Side-chain replacements in an antibody Fv modelled against a DHHA1 domain-containing protein

The binder covers a surface formed by two helical stretches, their adjoining loops and a strand residue of a DHHA1 domain-containing protein from a Flavobacteriales bacterium. All structures and binding outcomes here come from computation, and none is measured.

Target sequence: MNYGLSVKGVRLAAFFMERPDRVKISMRSKGLLPVDRFLSAHFDGGGHANAAGGQSTAPLPEVVARFMELLPSFIAAHPE

Starting Fv: VH: DVQLQESGPSLVKPSQTLSLTCSVTGDSITSDGWSWIRKFPGNRLEYMGYVNSAGSPYYNPSLKSRISITRDTSKNQYYLDLNSVTTEDTATYYCANRYKDYWGQGTLVTVSA VL: DIVLTQSPATLSVTPGNSVSLSCRASQSIGSALHWYQQKSHESPRLLIKAASKLLSGIPSRFSGSGSGTDFTLSINSVETEDFGMYFCQQFLEPLFTFGGGTKLEIK

Structure prediction before any mutation:
């Protein structure tokens, strides 16, 4: 099952892809929002500043809940 | 139910490589990221780096030229190598999950001639 | 690097009294802060995650507050088992950093 998220004004997109043993996360951003750091800090991830991947072994609803809990603080710490 | 245990020498001579092993039981090292953290005399903690679930490392920039973190998934172990040590590398070294709160007991490593 | 400054460095208290420990971040980290306790000869133990979330099994006399740059760990009615080191740790960035610690000791 896939779940997408777009945050207006931040130029950010995230996609969640269920796999048998984990949830894969893909993020893209524009500007100075380093999504690779967000995923590396929180979701076992990495990549490039504007295009990064991550993952979690938690169920999809829990992954999305954690993502939404952590994202505002990260955005606030990286103002454009 | 996850347990981490550091092992390795307690004494290393200056200019040598400090090598430590963390043995993980109760979970696969491919299911999380795994950190090395050290505590200096005087109680300052320093995050040294980690290896992620895919085996890719991240290093503290202050150590980048000297540090290597690797793993062996068949042994369920991960490793710290710190090259060219000085007495200022004397510390208690901990292994830990990166994304959970399991820590090893720590091992004191003294760097002395 | 995100620098965390803890104060005071040492806090002497008589058991039964309440205390507050401060952690200040060099930039806004939202609520991305953990509090750890470390007693002599033990590994650090997580007390409070994400600034204010008390972990299961931690006594309710511990609480955390703050967001952004200023954070507080409070201990109501300090007990003898509470003496030791307390560290804050930020988890906003991949390079986790720790405060310099506050030593809680008996007066």
């Amino acid at each position: 099952m896939n779940y997408g998220l777009s945050v207006k004004g931040v130029r950010l997109a995230a996609f969640f892809m269920e796999r048998p043993d984990r949830v894969k996360i893909s993020m893209r951003s524009k500007g100075l929002l380093p999504v690779d750091r967000f995923l590396s800090a929180h979701f076992d991830g990495g990549g490039h500043a504007n295009a990064a991947g991550g993952q979690s072994t938690a169920p999809l609803p829990e992954v999305v809940a954690r993502f939404m809990e952590l994202l505002p603080s990260f955005i606030a710490a990286h103002p454009e | 139910d996850v347990q981490l245990q550091e092992s390795g020498p307690s004494l290393v001579k200056p200019s040598q490589t400090l090598s430590l092993t963390c043995s993980v039981t109760g979970d696969s090292i491919t299911s999380d990221g795994w950190s090395w953290i050290r505590k200096f005399p005087g109680n300052r903690l320093e995050y040294m780096g980690y290896v992620n679930s895919a085996g890719s490392p991240y290093y503290n920039p202050s150590l980048k030229s000297r540090i290597s973190i690797t793993r062996d998934t068949s042994k369920n172990q991960y490793y710290l190598d710190l090259n060219s040590v000085t007495t200022e590398d004397t510390a208690t070294y901990y292994c830990a999950n990166r994304y959970k709160d399991y820590w090893g007991q720590g091992t004191l490593v003294t760097v002395s001639a | 690097d995100i620098v965390l400054t803890q104060s005071p460095a040492t806090l002497s208290v008589t058991p039964g009294n309440s205390v507050s420990l401060s952690c200040r971040a060099s930039q806004s980290i939202g609520s991305a802060l953990h509090w750890y306790q470390q007693k002599s000869h033990e590994s650090p133990r997580l007390l409070i995650k994400a600034a204010s979330k008390l972990l299961s099994g931690i006594p309710s006399r511990f609480s955390g507050s703050g967001s952004g740059t200023d954070f507080t760990l409070s201990i109501n009615s300090v007990e003898t088992e509470d003496f030791g080191m307390y560290f804050c740790q930020q988890f906003l960035e991949p390079l986790f950093t720790f405060g310099g610690g506050t030593k809680l000791e008996i007066k």

HC and LC mark the binder's heavy and light chains, each numbered sequentially. At the start, the HC meets target S40, H42, D44 and Q55, largely through hydrogen bonds. The LC lies against both helices and forms salt bridges from LC K53 to target E69 and from LC E93 to target R37. Each variant is built on, and compared with, the best design so far, called the incumbent.

The first variant combines HC S53R, LC S31Y and LC F96Y. HC S53, in CDR-H2, hydrogen-bonds to target D44 and Q55, while LC S31 and F96 graze target S73 and A41, respectively. Introducing these replacements greatly decreases predicted affinity. No reliable pose emerges. Losing the serine's hydrogen bonds may contribute, but the three effects cannot be separated.

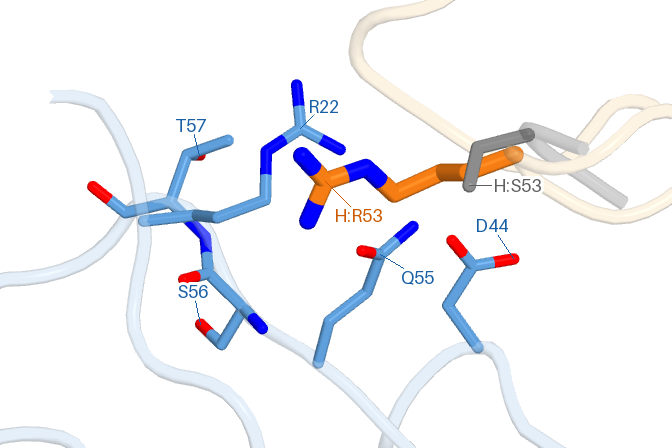
HC S53R overlaid on the incumbent's pose, with the old side chain gray, the new one orange, and target R22, D44, Q55, S56 and T57 blue. Here and below, any dashes link polar atoms that lie close in one sampled model; the text follows the consensus of the predictions, so the two can differ.

HC Y50F removes the CDR-H2 hydroxyl that hydrogen-bonds to target S40. The replacement is predicted to be neutral for binding, and the incumbent stays. The ring still brushes target S40, which suggests that the bond adds little.

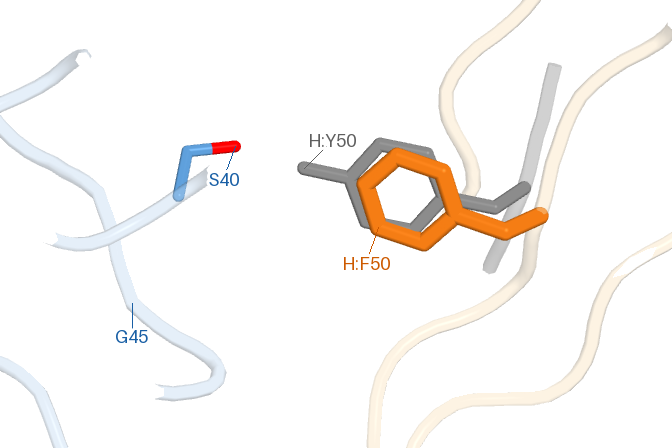
HC Y50F beside target S40 and G45.

HC S56D puts a negative charge at a CDR-H2 position with no persistent target contact. With this replacement, the modelled complex holds about as before, and the incumbent is retained. The aspartate also finds no partner, probably because it lies too far from the target.

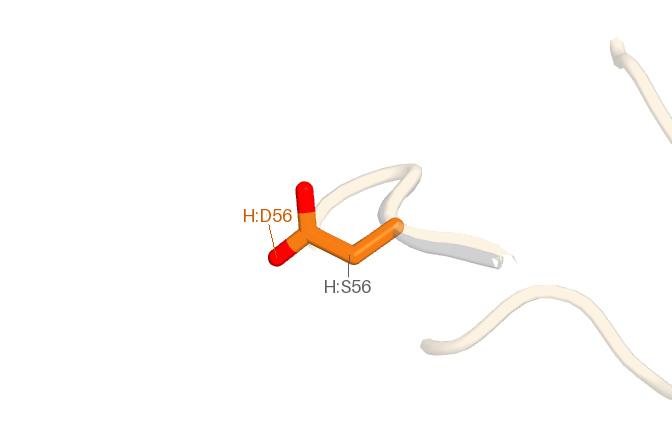
HC S56D, with no target residue near enough to draw.

LC L92Y changes a CDR-L3 leucine that rests against target S73 and F74. The variant is predicted to bind far more loosely than the incumbent. Its placement is uncertain, but a longer, rigid ring plausibly fits poorly where leucine meets the helix.

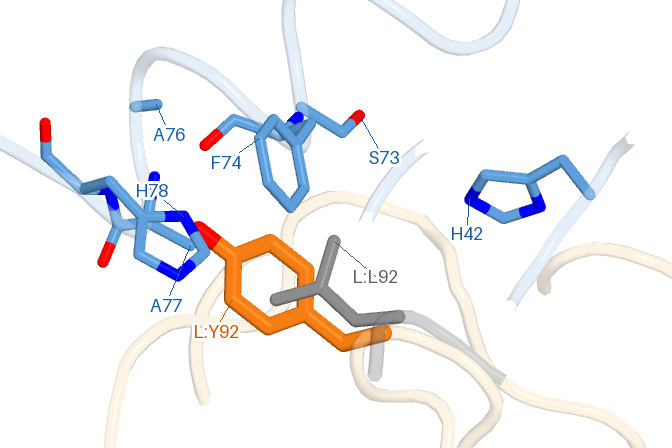
LC L92Y overlaid on the incumbent's pose, near target H42, S73, F74, A77 and H78.

HC S53R is next paired with HC R98N. The serine bonds to target D44 and Q55, and the CDR-H3 arginine to the backbone of target S40. If the binder undergoes both replacements, the complex is expected to form much less readily. There is no dependable pose to inspect. Arginine may crowd the serine's site, and asparagine may be too short to reach the target backbone.

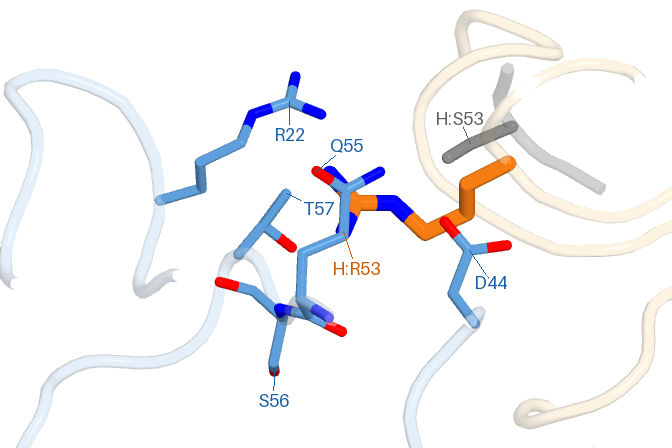
HC S53R superimposed on the incumbent's pose, near target R22, D44 and Q55.

LC S31F enlarges a CDR-L1 residue in glancing contact with target S73. Introducing it leaves predicted affinity about unchanged, and it is not kept. Phenylalanine also only skims target S73, so its bulk apparently finds little to cover.

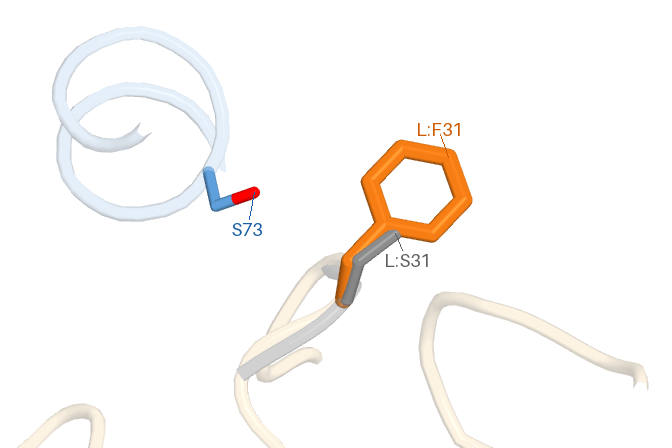
LC S31F beside target S73.

LC A32I alters the neighbouring alanine, which has no lasting target contact. The replacement is predicted to be strongly beneficial for binding, and this variant becomes the incumbent. Isoleucine packs against target L70 and S73, while HC Y99 and LC F96 gain packing against target A41. The branched hydrophobic side chain probably fills a space that alanine leaves open.

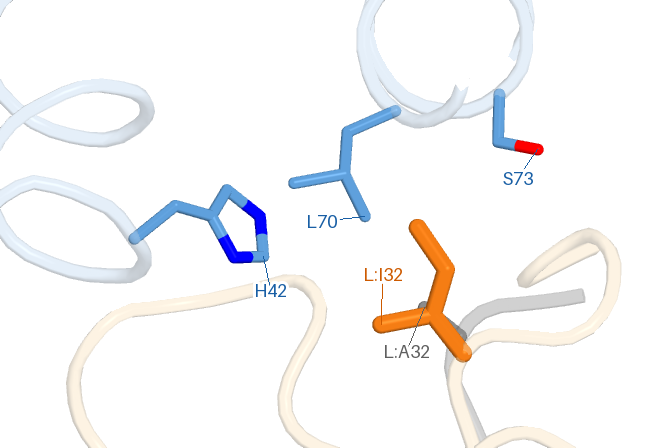
LC A32I with target H42, L70 and S73.

HC D32G and LC I29V shorten a CDR-H1 aspartate without stable target contact and a CDR-L1 isoleucine that grazes target S73. Owing to the pair, the modelled complex weakens sharply. No trustworthy pose results, and the sparse original contacts do not explain the loss.

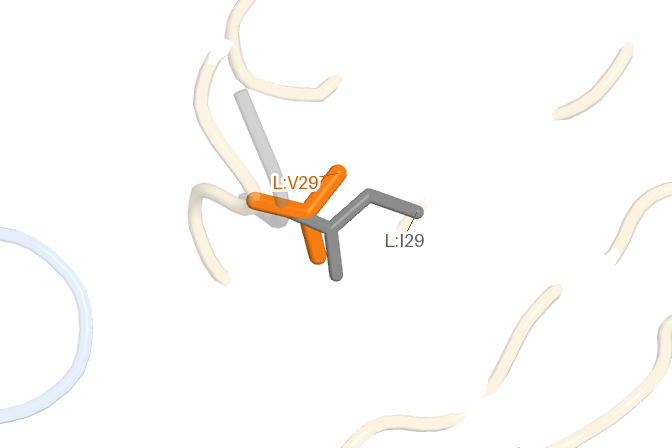
LC I29V, with no target residue within drawing range.

Another variant joins HC D32G and LC I29V to LC F96L, replacing a CDR-L3 ring that now sits against target A41. It is predicted to bind far more loosely than the incumbent. The pose is again unresolved, and because the other two replacements fare similarly without it, LC F96L cannot be singled out.

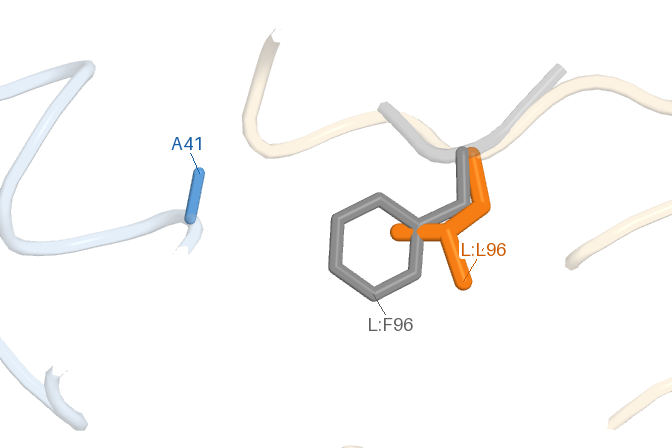
LC F96L beside target A41.

HC D32G with HC Y50F removes the unengaged aspartate and the hydroxyl bonded to target S40. With both changes, the complex is expected to form less readily. The glycine grazes target D44, and the phenylalanine target S40. HC Y99 loses its bond to target S40 and its packing against target A41 and H42. These losses may outweigh new hydrogen bonds from HC R98, LC Q27 and LC L92 to target A41, A77 and H42, respectively.

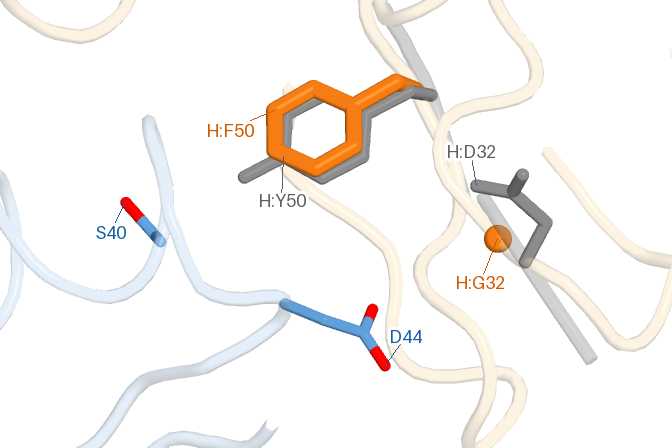
HC Y50F and HC D32G with target S40 and D44.

HC Y50F is then combined with LC F96L, altering the residues that bond to target S40 and pack against target A41. Introducing the pair increases predicted affinity, and both join LC A32I in the incumbent. HC F50 touches target S40 lightly, LC L96 has no regular contact, and HC Y99 stops packing against target A41. The hydrogen bond from HC R98 moves along the target backbone from S40 to A41. Smaller side chains may let the interface settle differently, although neither replacement is tested alone in this background.

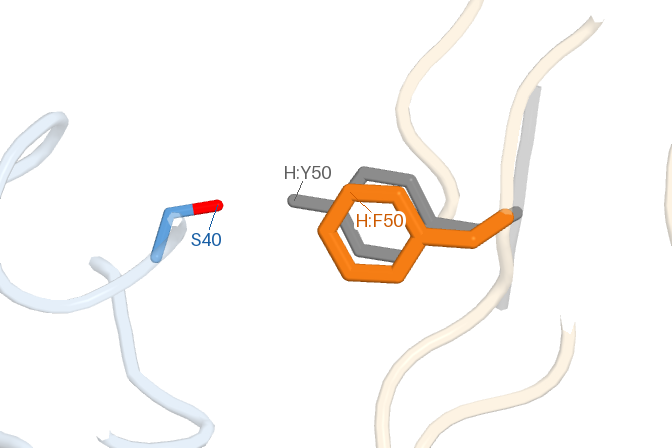
HC Y50F beside target S40.

HC D32G, HC P57T and LC I29V change two HC residues without sustained target contact and the isoleucine bordering target S73. The set is predicted to be detrimental to binding. HC G32 brushes target D44, LC V29 brushes target S73, and HC T57 in CDR-H2 remains unengaged. LC P94 loses its packing against target S40, perhaps reflecting a small loop shift.

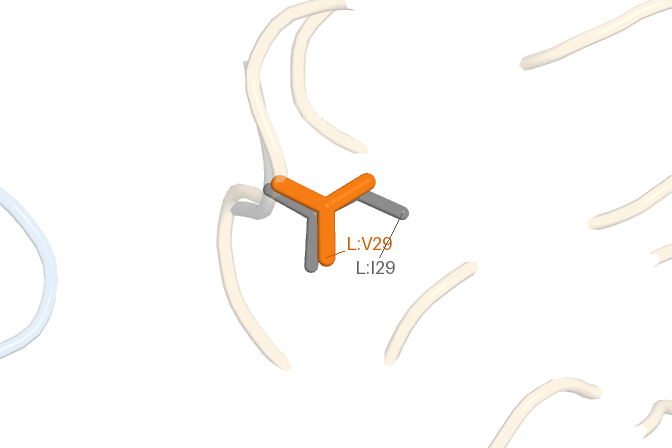
LC I29V, with no target residue close enough to show.

HC D32G and LC I29V, at the same peripheral positions, are also tried on this incumbent without HC P57T. Owing to these replacements, the computed complex weakens. They make only faint contacts with target D44 and S73, leaving the cause unclear. The similar outcome with and without HC P57T suggests that it matters little here.

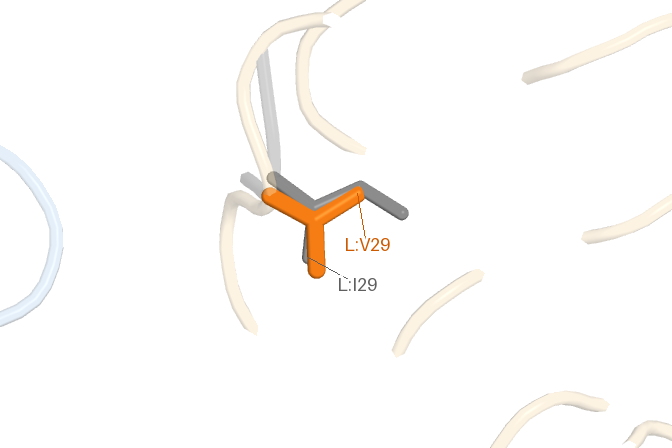
LC I29V, too distant from target residues for any to be drawn.

HC D32G and HC P57T next accompany LC F91Y, which adds a hydroxyl to a CDR-L3 ring lying against target H42. This variant is predicted to bind more tightly than the incumbent and replaces it. LC Y91 lightly contacts target A41, H42 and L70, HC G32 grazes target D44, and HC T57 stays free. LC P94 again loses its packing against target S40, so that contact seems dispensable. The tyrosine is a plausible contributor, since earlier variants containing HC D32G lose ground, but it is not isolated and the contacts do not explain the gain.

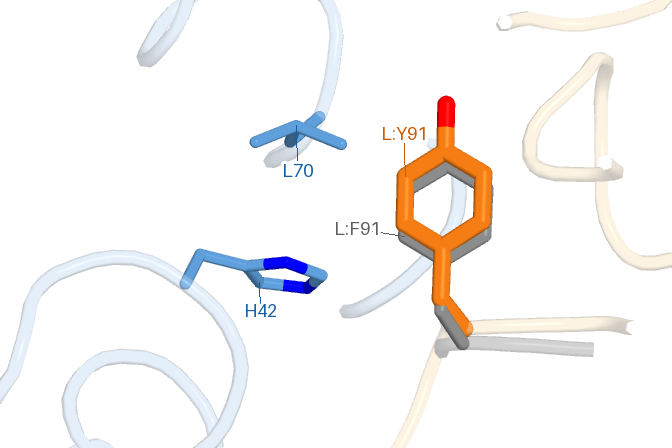
LC F91Y with target H42 and L70.

HC R98Y, HC Y99R and LC L92E alter both CDR3 loops. HC R98 bonds to and rests against target A41. HC Y99 bonds to the backbone of target S40 and D44 and covers target H42 and D44. LC L92 lies against target S73 and F74, its backbone bonding to target H42. If the binder takes all three replacements, the complex is expected to form far less readily. No pose is credible, possibly because CDR-H3 loses its fit while a charge enters a nonpolar LC contact.

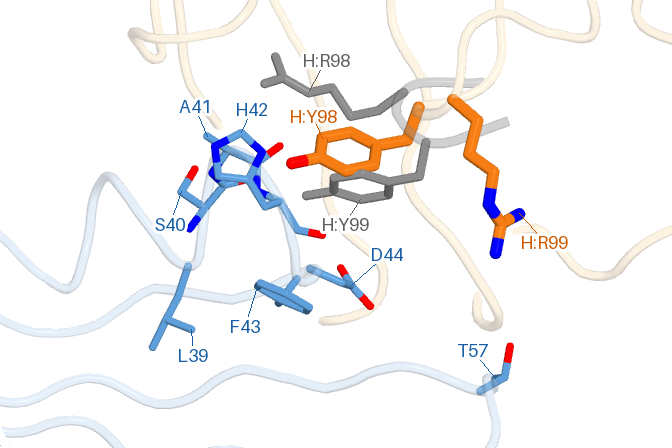
HC Y99R and HC R98Y overlaid on the incumbent's pose, with target L39 through D44 and T57.

HC G32R places a long, positive side chain where glycine grazes target D44. Introducing it greatly decreases predicted affinity. Arginine makes no consistent contact despite the nearby acid. HC Y99 gains a bond to the backbone of target H42 but loses those to target S40 and D44, along with its packing against D44. The added bulk probably displaces this tyrosine.

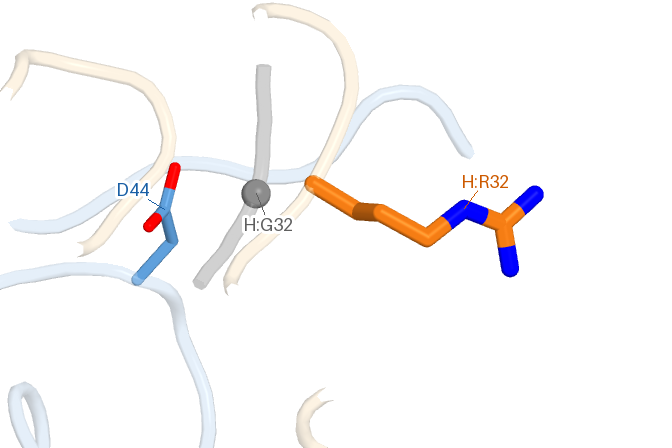
HC G32R beside target D44.

HC R98L and LC Y91T replace the arginine bonded to target A41 and the ring skimming target A41, H42 and L70. The pair is predicted to be highly detrimental to binding. The binder adopts a different pose, with both new residues against target D21 and LC T91 hydrogen-bonding to target D21 and R22. One or both old residues probably help hold the original orientation.

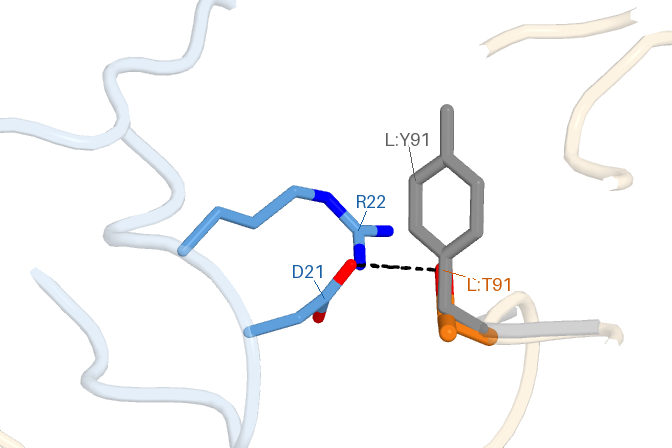
LC Y91T with target D21 and R22, the old binder overlaid on the new pose.

The best design overall carries HC D32G, Y50F and P57T with LC A32I, F91Y and F96L. It is predicted to bind far better than the starting Fv, and its interface is modelled with confidence.

Final Fv: VH: DVQLQESGPSLVKPSQTLSLTCSVTGDSITSGGWSWIRKFPGNRLEYMGFVNSAGSTYYNPSLKSRISITRDTSKNQYYLDLNSVTTEDTATYYCANRYKDYWGQGTLVTVSA VL: DIVLTQSPATLSVTPGNSVSLSCRASQSIGSILHWYQQKSHESPRLLIKAASKLLSGIPSRFSGSGSGTDFTLSINSVETEDFGMYFCQQYLEPLLTFGGGTKLEIK

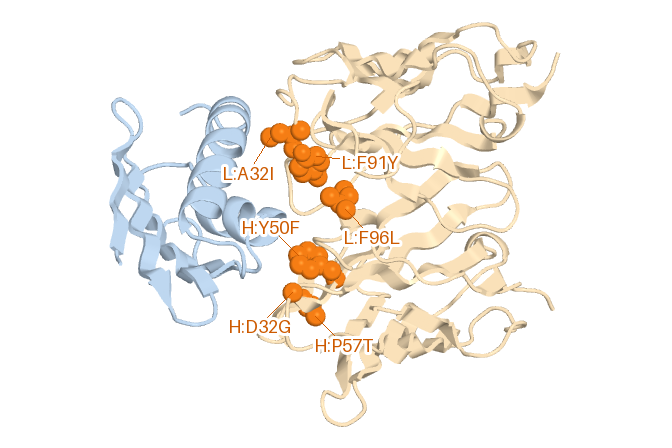
The whole final complex, with the target pale blue, the binder pale orange and side chains that differ from the start as orange spheres.

Against this target, the predictions favor a branched hydrophobic residue at LC 32 to meet target L70 and S73, the clearest single gain. They favor keeping leucine at LC 92 against target S73 and F74. Around target S40 to D44, they favor keeping a small hydrogen-bonding serine at HC 53, with arginine at HC 98 and tyrosine at HC 99 reaching the target backbone. The salt bridges from LC K53 and E93 persist, as does the packing of LC P94 against target R37 and A41, although no variant tests them. The hydroxyl at HC 50 appears expendable, and neither charge at HC 56 nor bulk at LC 31 shows a predicted benefit. The predictions disfavor tyrosine at LC 92 and arginine at HC 32, as well as the tested combinations that include LC I29V or replace HC S53, R98 or Y99.